# Designing a minibinder for dynein light chain

The target is dynein light chain from rosids.

Target sequence: MDGKLKQEKQQAMQIQNKAASLKLRSANEDVKLAAVAISFNVRLRSSDMPTHMQEHALRSTRSLLDSVVSTKTTTKTRPKPNPTLLARALKKEFDLSYGPAWHCVVGASFGSFVTHSPGGFVYFSIDSLSVLLFQTEVKLVTEAQQQLLLRN

Starting binder sequence: MRRATVTVRYEGREYRIVAEVPSDLDLDDATPPFHVIEVEARDADGRLITLVIVFAPSGDELRYAVLIFDEDGNLLSISDEGTAKLEDE

Predicted starting complex, target first:
Amino acid sequence: MDGKLKQEKQQAMQIQNKAASLKLRSANEDVKLAAVAISFNVRLRSSDMPTHMQEHALRSTRSLLDSVVSTKTTTKTRPKPNPTLLARALKKEFDLSYGPAWHCVVGASFGSFVTHSPGGFVYFSIDSLSVLLFQTEVKLVTEAQQQLLLRN
Amino acid sequence: MRRATVTVRYEGREYRIVAEVPSDLDLDDATPPFHVIEVEARDADGRLITLVIVFAPSGDELRYAVLIFDEDGNLLSISDEGTAKLEDE
């Protein structure tokens, strides 16, 4: 009776298919993030950030870059991404969405070393640009401290 | 379905995976359209690992990322992206 061998082959195929679906349950966010990254021509280089916030950063960056290309002005040269405007837009979006204080650096090549709030750091490349996006805590300067600084 | 061959390098070992990928992945709506293959393997110490390969098309190439998980579902590694050539079925 070869029914046991056929059952083992069928069961192995079912287990592999179920394993793809079930083993990904606890890692679904990581797999989705990887899919978003490769779809957007992104390399995630380093992060300390919840997966949904990383996805937000990638989607916002891709959208901003694509809107520059799609708007295209035909006067002199084709549109280029402006790193400073991209950084400003990302910082503003993240301040609005997650509270201050976010900081963003965009450029083709740069060195960096930053201190960041826990869960508030992502570093990735997209197309030919590198993007650093991170959060710090903001301490308000009290009126007494400001008066002390100004009294001379 | 089309075939893609992926070579994964992890901890000095090389894993060659042949995957079947749907021919109709839509690049213009790439997030959420992607294809996932899951393969069980063993690391250099003989521990069970799971290689998760995520594919998205890029022109006439197939881009992919590899995630590696331990048997408890903890993420051990994300490789850099790669490209694979699609082969006809």
């Amino acid at each position: 009776m070869d029914g046991k061998l056929k059952q083992e082959k069928q069961q192995a195929m079912q287990i592999q298919n179920k394993a793809a679906s079930l083993k990904l349950r606890s890692a679904n966010e990581d797999v989705k993030l990887a899919a978003v990254a490769i779809s957007f021509n992104v390399r995630l280089r380093s992060s300390d950030m919840p997966t949904h916030m990383q996805e937000h950063a990638l989607r916002s960056t891709r959208s901003l870059l694509d809107s520059v290309v799609s708007t295209k002005t035909t006067t002199k040269t084709r549109p280029k991404p402006n790193p400073t405007l991209l950084a400003r837009a990302l910082k503003k979006e993240f301040d609005l969405s997650y509270g201050p204080a976010w900081h963003c650096v965009v450029g083709a090549s740069f060195g960096s070393f930053v201190t960041h709030s826990p869960g508030g750091f992502v570093y990735f490349s997209i197309d030919s640009l590198s993007v650093l996006l991170f959060q710090t805590e903001v301490k308000l300067v009290t009126e007494a401290q400001q008066q002390l600084l100004l009294r001379n | 379905m089309r075939r893609a061959t992926v070579t994964v390098r992890y901890e000095g070992r090389e894993y060659r995976i042949v995957a079947e990928v749907p021919s109709d992945l839509d690049l213009d709506d790439a997030t959420p359209p992607f294809h996932v293959i899951e393969v069980e393997a063993r690391d250099a110490d003989g521990r069970l690992i799971t290689l998760v390969i995520v594919f998205a098309p890029s022109g006439d190439e197939l881009r992919y990322a590899v995630l590696i998980f331990d048997e408890d579902g903890n993420l051990l590694s994300i490789s850099d992206e790669g490209t694979a050539k699609l082969e006809d079925e």

Every structure and outcome here is a computed prediction, untested by experiment.

## The binder's sheet and its edges

Q: Does the binder substitution E38F weaken or strengthen predicted binding?

A: It weakens it. Binder E38, on strand 3, rests against target K23; with phenylalanine there, no reliable complex emerges. An aromatic ring may be a poorer neighbour for that lysine than a flexible acid. The starting design remains the current lead.

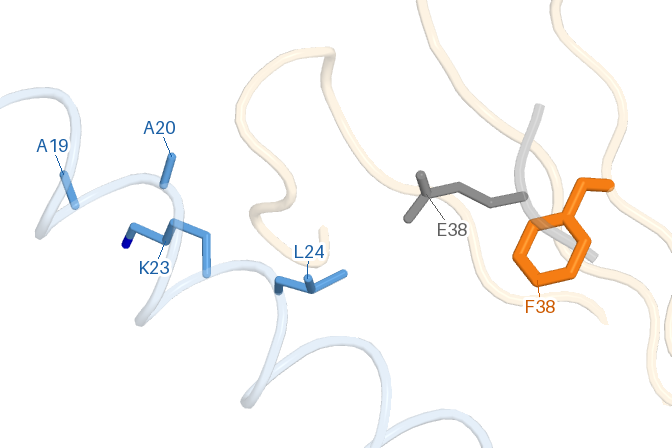
E38F beside target A19, A20, K23 and L24, with the old side chain gray, the new one orange and target residues blue. Only one of the repeated predictions is pictured each time, with dashes for its possible hydrogen bonds; the description keeps to bonds found in a majority of the models.

Q: What is the outcome of E40A/L67I/D80E/E81R for complex formation?

A: It is predicted to be disfavoured. In the current lead, binder L67 lies against target D30, V31 and A34, and binder E81 forms a salt bridge with target R43. The mutant has no dependable placement and is dropped. Charge reversal or reshaping the leucine could be responsible, but neither is isolated.

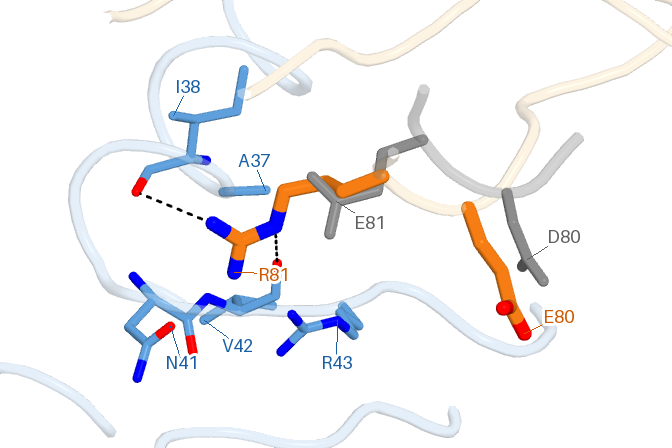
E81R and D80E with target A37, I38, N41, V42 and R43.

Q: Does V52I leave binding intact?

A: Yes, predicted binding is essentially untouched. On strand 4, binder V52 only grazes target V31, whereas the larger isoleucine settles against it as the binder shifts. Closer contact brings no evident gain, so valine stays.

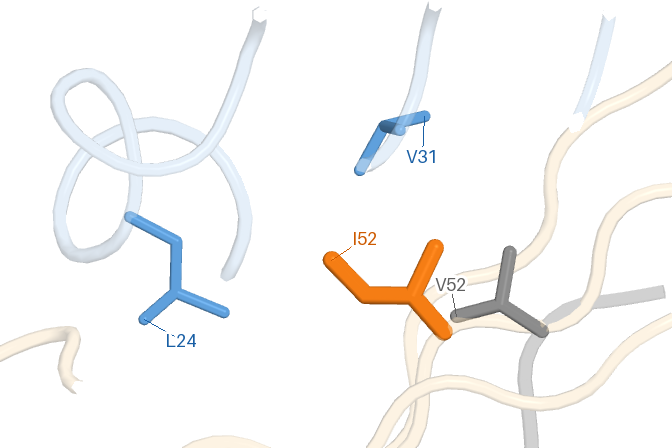
V52I with target L24 and V31.

Q: Does the S58N mutant enhance binding?

A: Yes, it is predicted to, and it becomes the current lead. Neither serine nor asparagine at this strand 4 position holds a steady contact with the target. The binder repositions, but local contacts do not explain the gain.

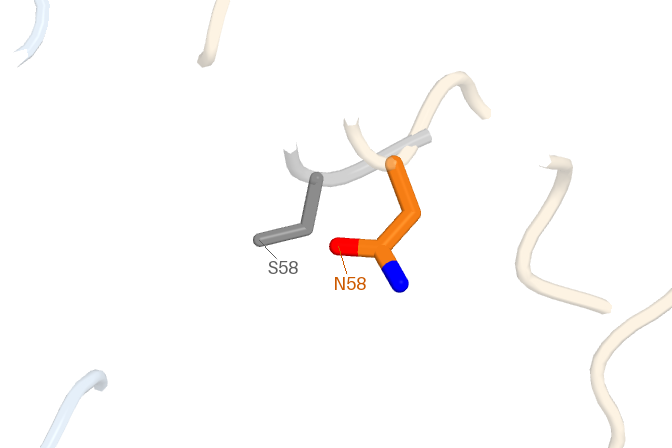
S58N, with no target residue near enough to draw.

Q: Is binding impaired by A65M?

A: Yes, modelled binding is impaired, and the mutant is set aside. On strand 5, alanine and methionine both touch target I38, but the binder moves and its D80 loses contact with target R43. The longer side chain may be hard to accommodate in this particular background.

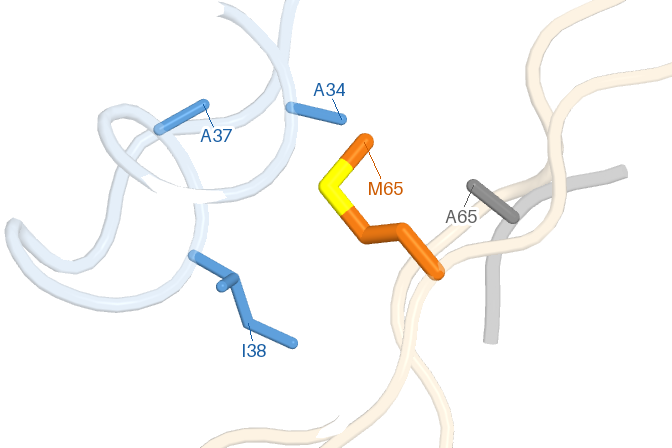
A65M with target A34, A37 and I38.

## The flanking loops

Q: Does E14M/Y15L/P32R/G73H weaken or strengthen binding?

A: It weakens predicted binding and is not kept. Binder G73 skims target L24 and A27, while histidine leans on target K23 and L24. Meanwhile, binder position 32 loses its faint contact with target S39, and binder D80 leaves target R43. The strand 2 substitutions make no steady contact, and no single change can be blamed.

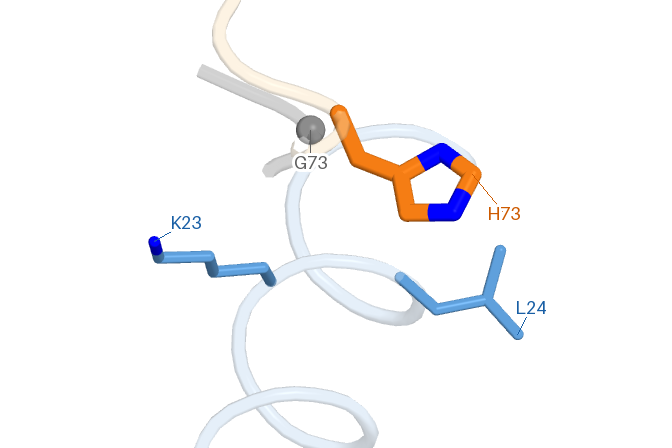
G73H with target K23 and L24.

Q: What does L75K do to complex formation?

A: It is predicted to leave it unaffected, so the current lead stands. Both leucine and lysine in this loop merely brush target D30. Binder D80 again parts from target R43, suggesting that this loss alone need not be costly.

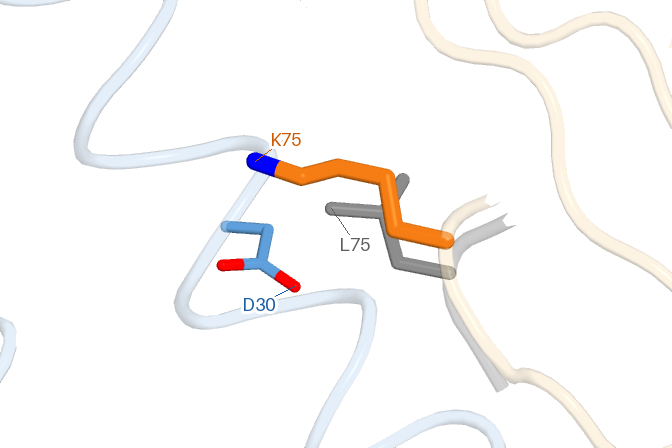
L75K with target D30.

Q: Does R16I/R42Q/V52N/D80L leave binding intact?

A: Yes, computed binding is about the same. Binder D80 touches target R43 and hydrogen bonds to the backbone of target L44. Leucine gives up that bond but nestles against target A34, R43 and L44, perhaps an even trade. Binder N52 still meets target V31, binder P32 gains target V36, and the other two substitutions make no lasting contact. None is carried forward.

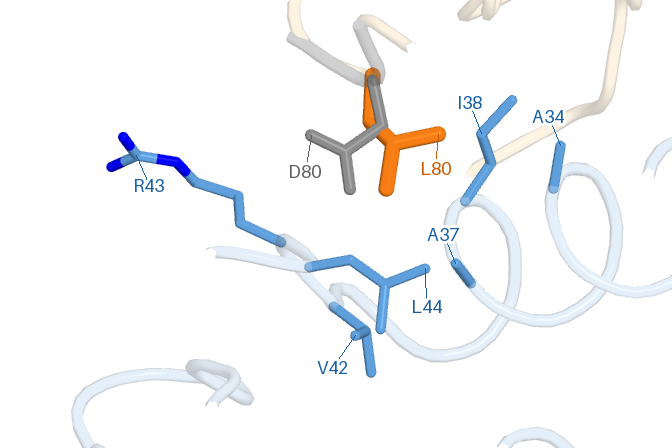
D80L with target A34, A37, I38, V42, R43 and L44, the old binder overlaid on the new pose.

Q: Does the A30D mutant enhance binding?

A: No, it reduces predicted binding and is dropped. Neither side chain at this loop position steadily engages the target. The binder shifts, but the contacts offer no explanation.

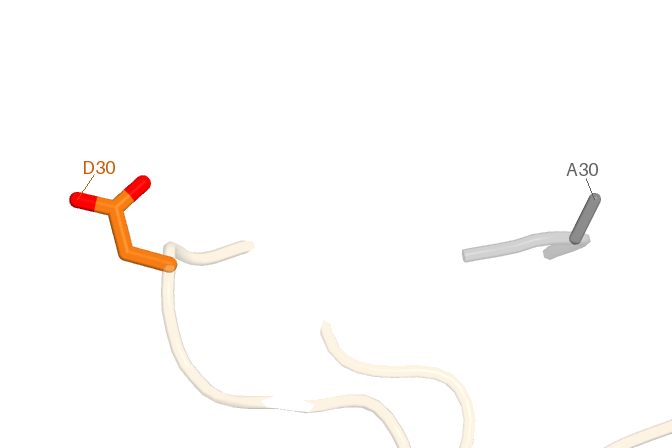
A30D, with the old binder overlaid on the new pose and no target residue near enough to draw.

## The face over the target helix

Q: Is binding impaired by F34K/V52R/L75I/D80E?

A: Yes, it is predicted to be severely impaired, with no credible bound arrangement. In the current lead, which stays, binder F34 and V52 cover target A35 and V31, respectively. Placing charges over this nonpolar patch is a plausible cause, although the mutant also alters binder D80, which bonds to the target backbone, and binder L75.

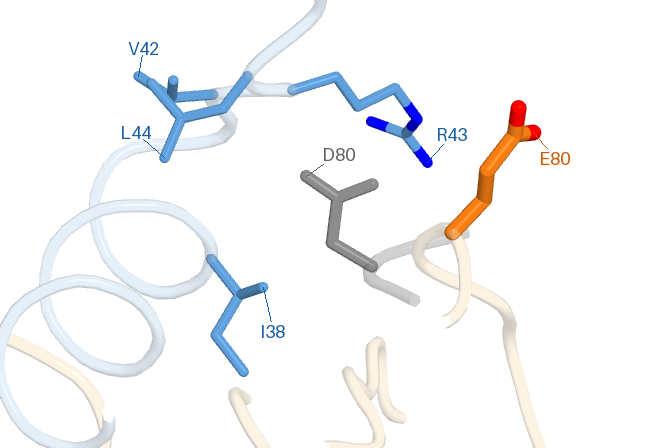
D80E with target I38, V42, R43 and L44, the mutant overlaid on the earlier pose.

Q: Does I37V/E38K/A65M/L75K weaken or strengthen binding?

A: It weakens modelled binding and is discarded. Binder M65 reaches target A34 as well as I38, binder K75 forms a salt bridge with target D30, and binder I78 meets target L44. However, binder position 38 loses its light contact with target A19 through L22, while binder V52 and D80 leave target V31 and R43, respectively. Attractive new contacts do not guarantee a better design.

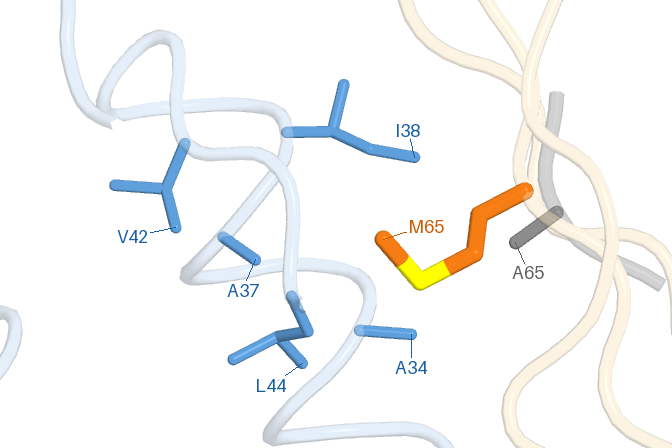
A65M with target A34, A37, I38, V42 and L44.

Q: How does complex formation fare with L67Q?

A: It is predicted to be strongly disfavoured, so leucine stays. Binder L67, on strand 5, sits against target D30, V31 and A34; with glutamine, no convincing complex forms. A polar amide probably suits this largely nonpolar site poorly, since burying it without hydrogen bond partners is costly.

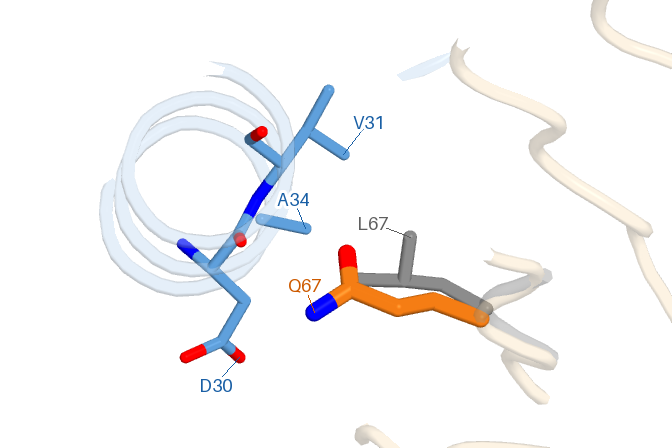
L67Q with target D30, V31 and A34, the mutant overlaid on the earlier pose.

Q: Does V18T/A30D/A65M/E81P leave binding intact?

A: Yes, and it improves predicted binding, making this the current lead. Binder M65 adds target A34 to its I38 contact, and E81P trades a salt bridge with target R45 for packing against target R43. Binder T18 and D30 make no steady contact. As the binder shifts, its V54 gains target A34 and its N58 hydrogen bonds to the backbone of target I38, while its V52 and L67 lose target V31 and A34, respectively. A30D and A65M each fare worse alone, so their effects appear to depend on context.

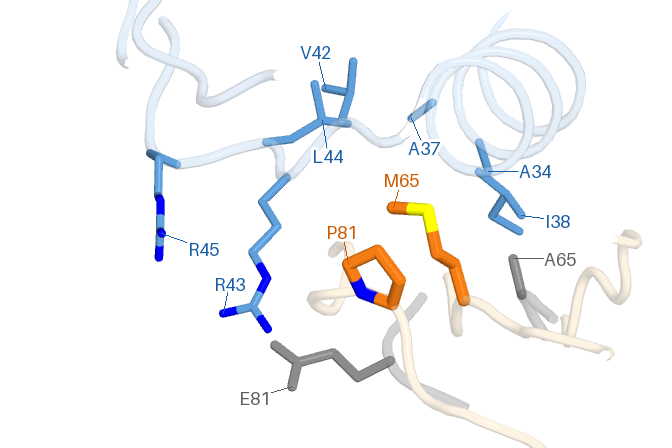
A65M and E81P with target A34, A37, I38, V42, R43, L44 and R45.

## The periphery of the interface

Q: Does the A41G/T50V/G82R/E89A mutant enhance binding?

A: Yes, computed binding is enhanced, and all four substitutions join the current lead. None of these strand and loop positions steadily touches the target before or after. The binder moves, but the contacts leave the gain unexplained.

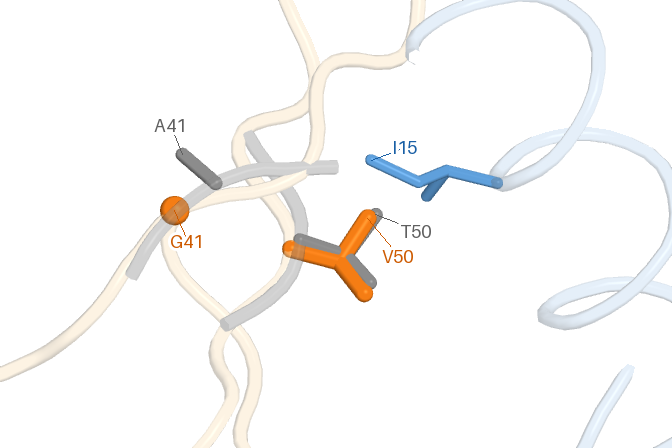
A41G and T50V with target I15, the old binder overlaid on the new pose.

Q: Is binding impaired by D29G?

A: Not at all; it is predicted to be enhanced, and the substitution is kept. Neither aspartate nor glycine holds a target contact here, but neighbouring binder D28 and D30 gain salt bridges with target K32 and R59, respectively. Glycine may give the loop the freedom to pair those charges. The gain comes even though binder D30 approaches the like-charged target E55 and binder L75 leaves target D30.

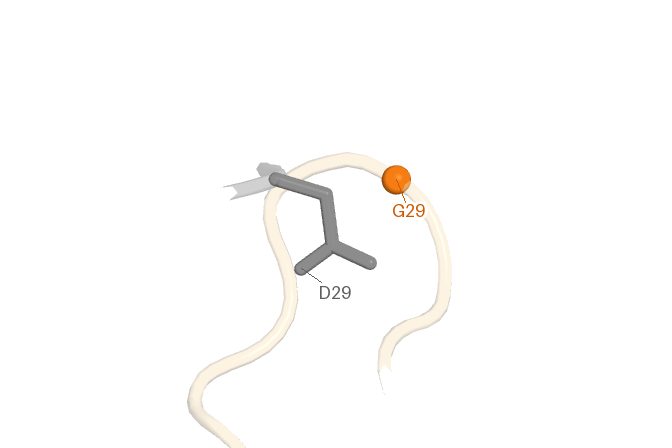
D29G, with the old binder overlaid on the new pose and no target residue near enough to draw.

## The whole interface

The best design carries V18T/D29G/A30D/A41G/T50V/S58N/A65M/E81P/G82R/E89A. It is predicted to bind far better than the start, with a confidently modelled interface.

Final binder sequence: MRRATVTVRYEGREYRITAEVPSDLDLDGDTPPFHVIEVEGRDADGRLIVLVIVFAPNGDELRYMVLIFDEDGNLLSISDPRTAKLEDA

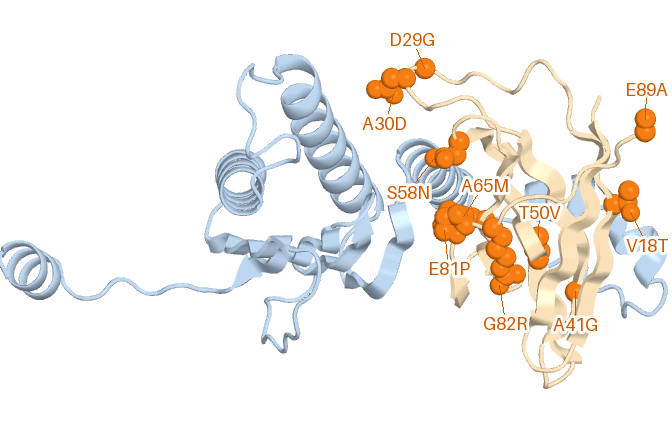
The final complex, with the target pale blue, the binder pale orange and side chains that differ from the start as orange spheres.

The predictions favour a nonpolar binder face over the target helix bearing V31, A34, A35 and I38. Binder F34, V54, A56, M65, L67 and F69 supply it, with leucine at 67 the best supported and methionine at 65 succeeding only in one combination. Binder P32 and P81 extend the packing to target V36 and R43, respectively.

Around that face, they favour polar partners: binder E38 and N58 bond to the target backbone at A19 and I38, and binder R63 bonds to target N41. An acidic binder loop, with glycine between D28 and D30, meets target K32 and R59.

They argue against glutamine at binder position 67 and phenylalanine at 38 and, less certainly because other substitutions accompany them, against positive charges at 34, 38, 52 and 81.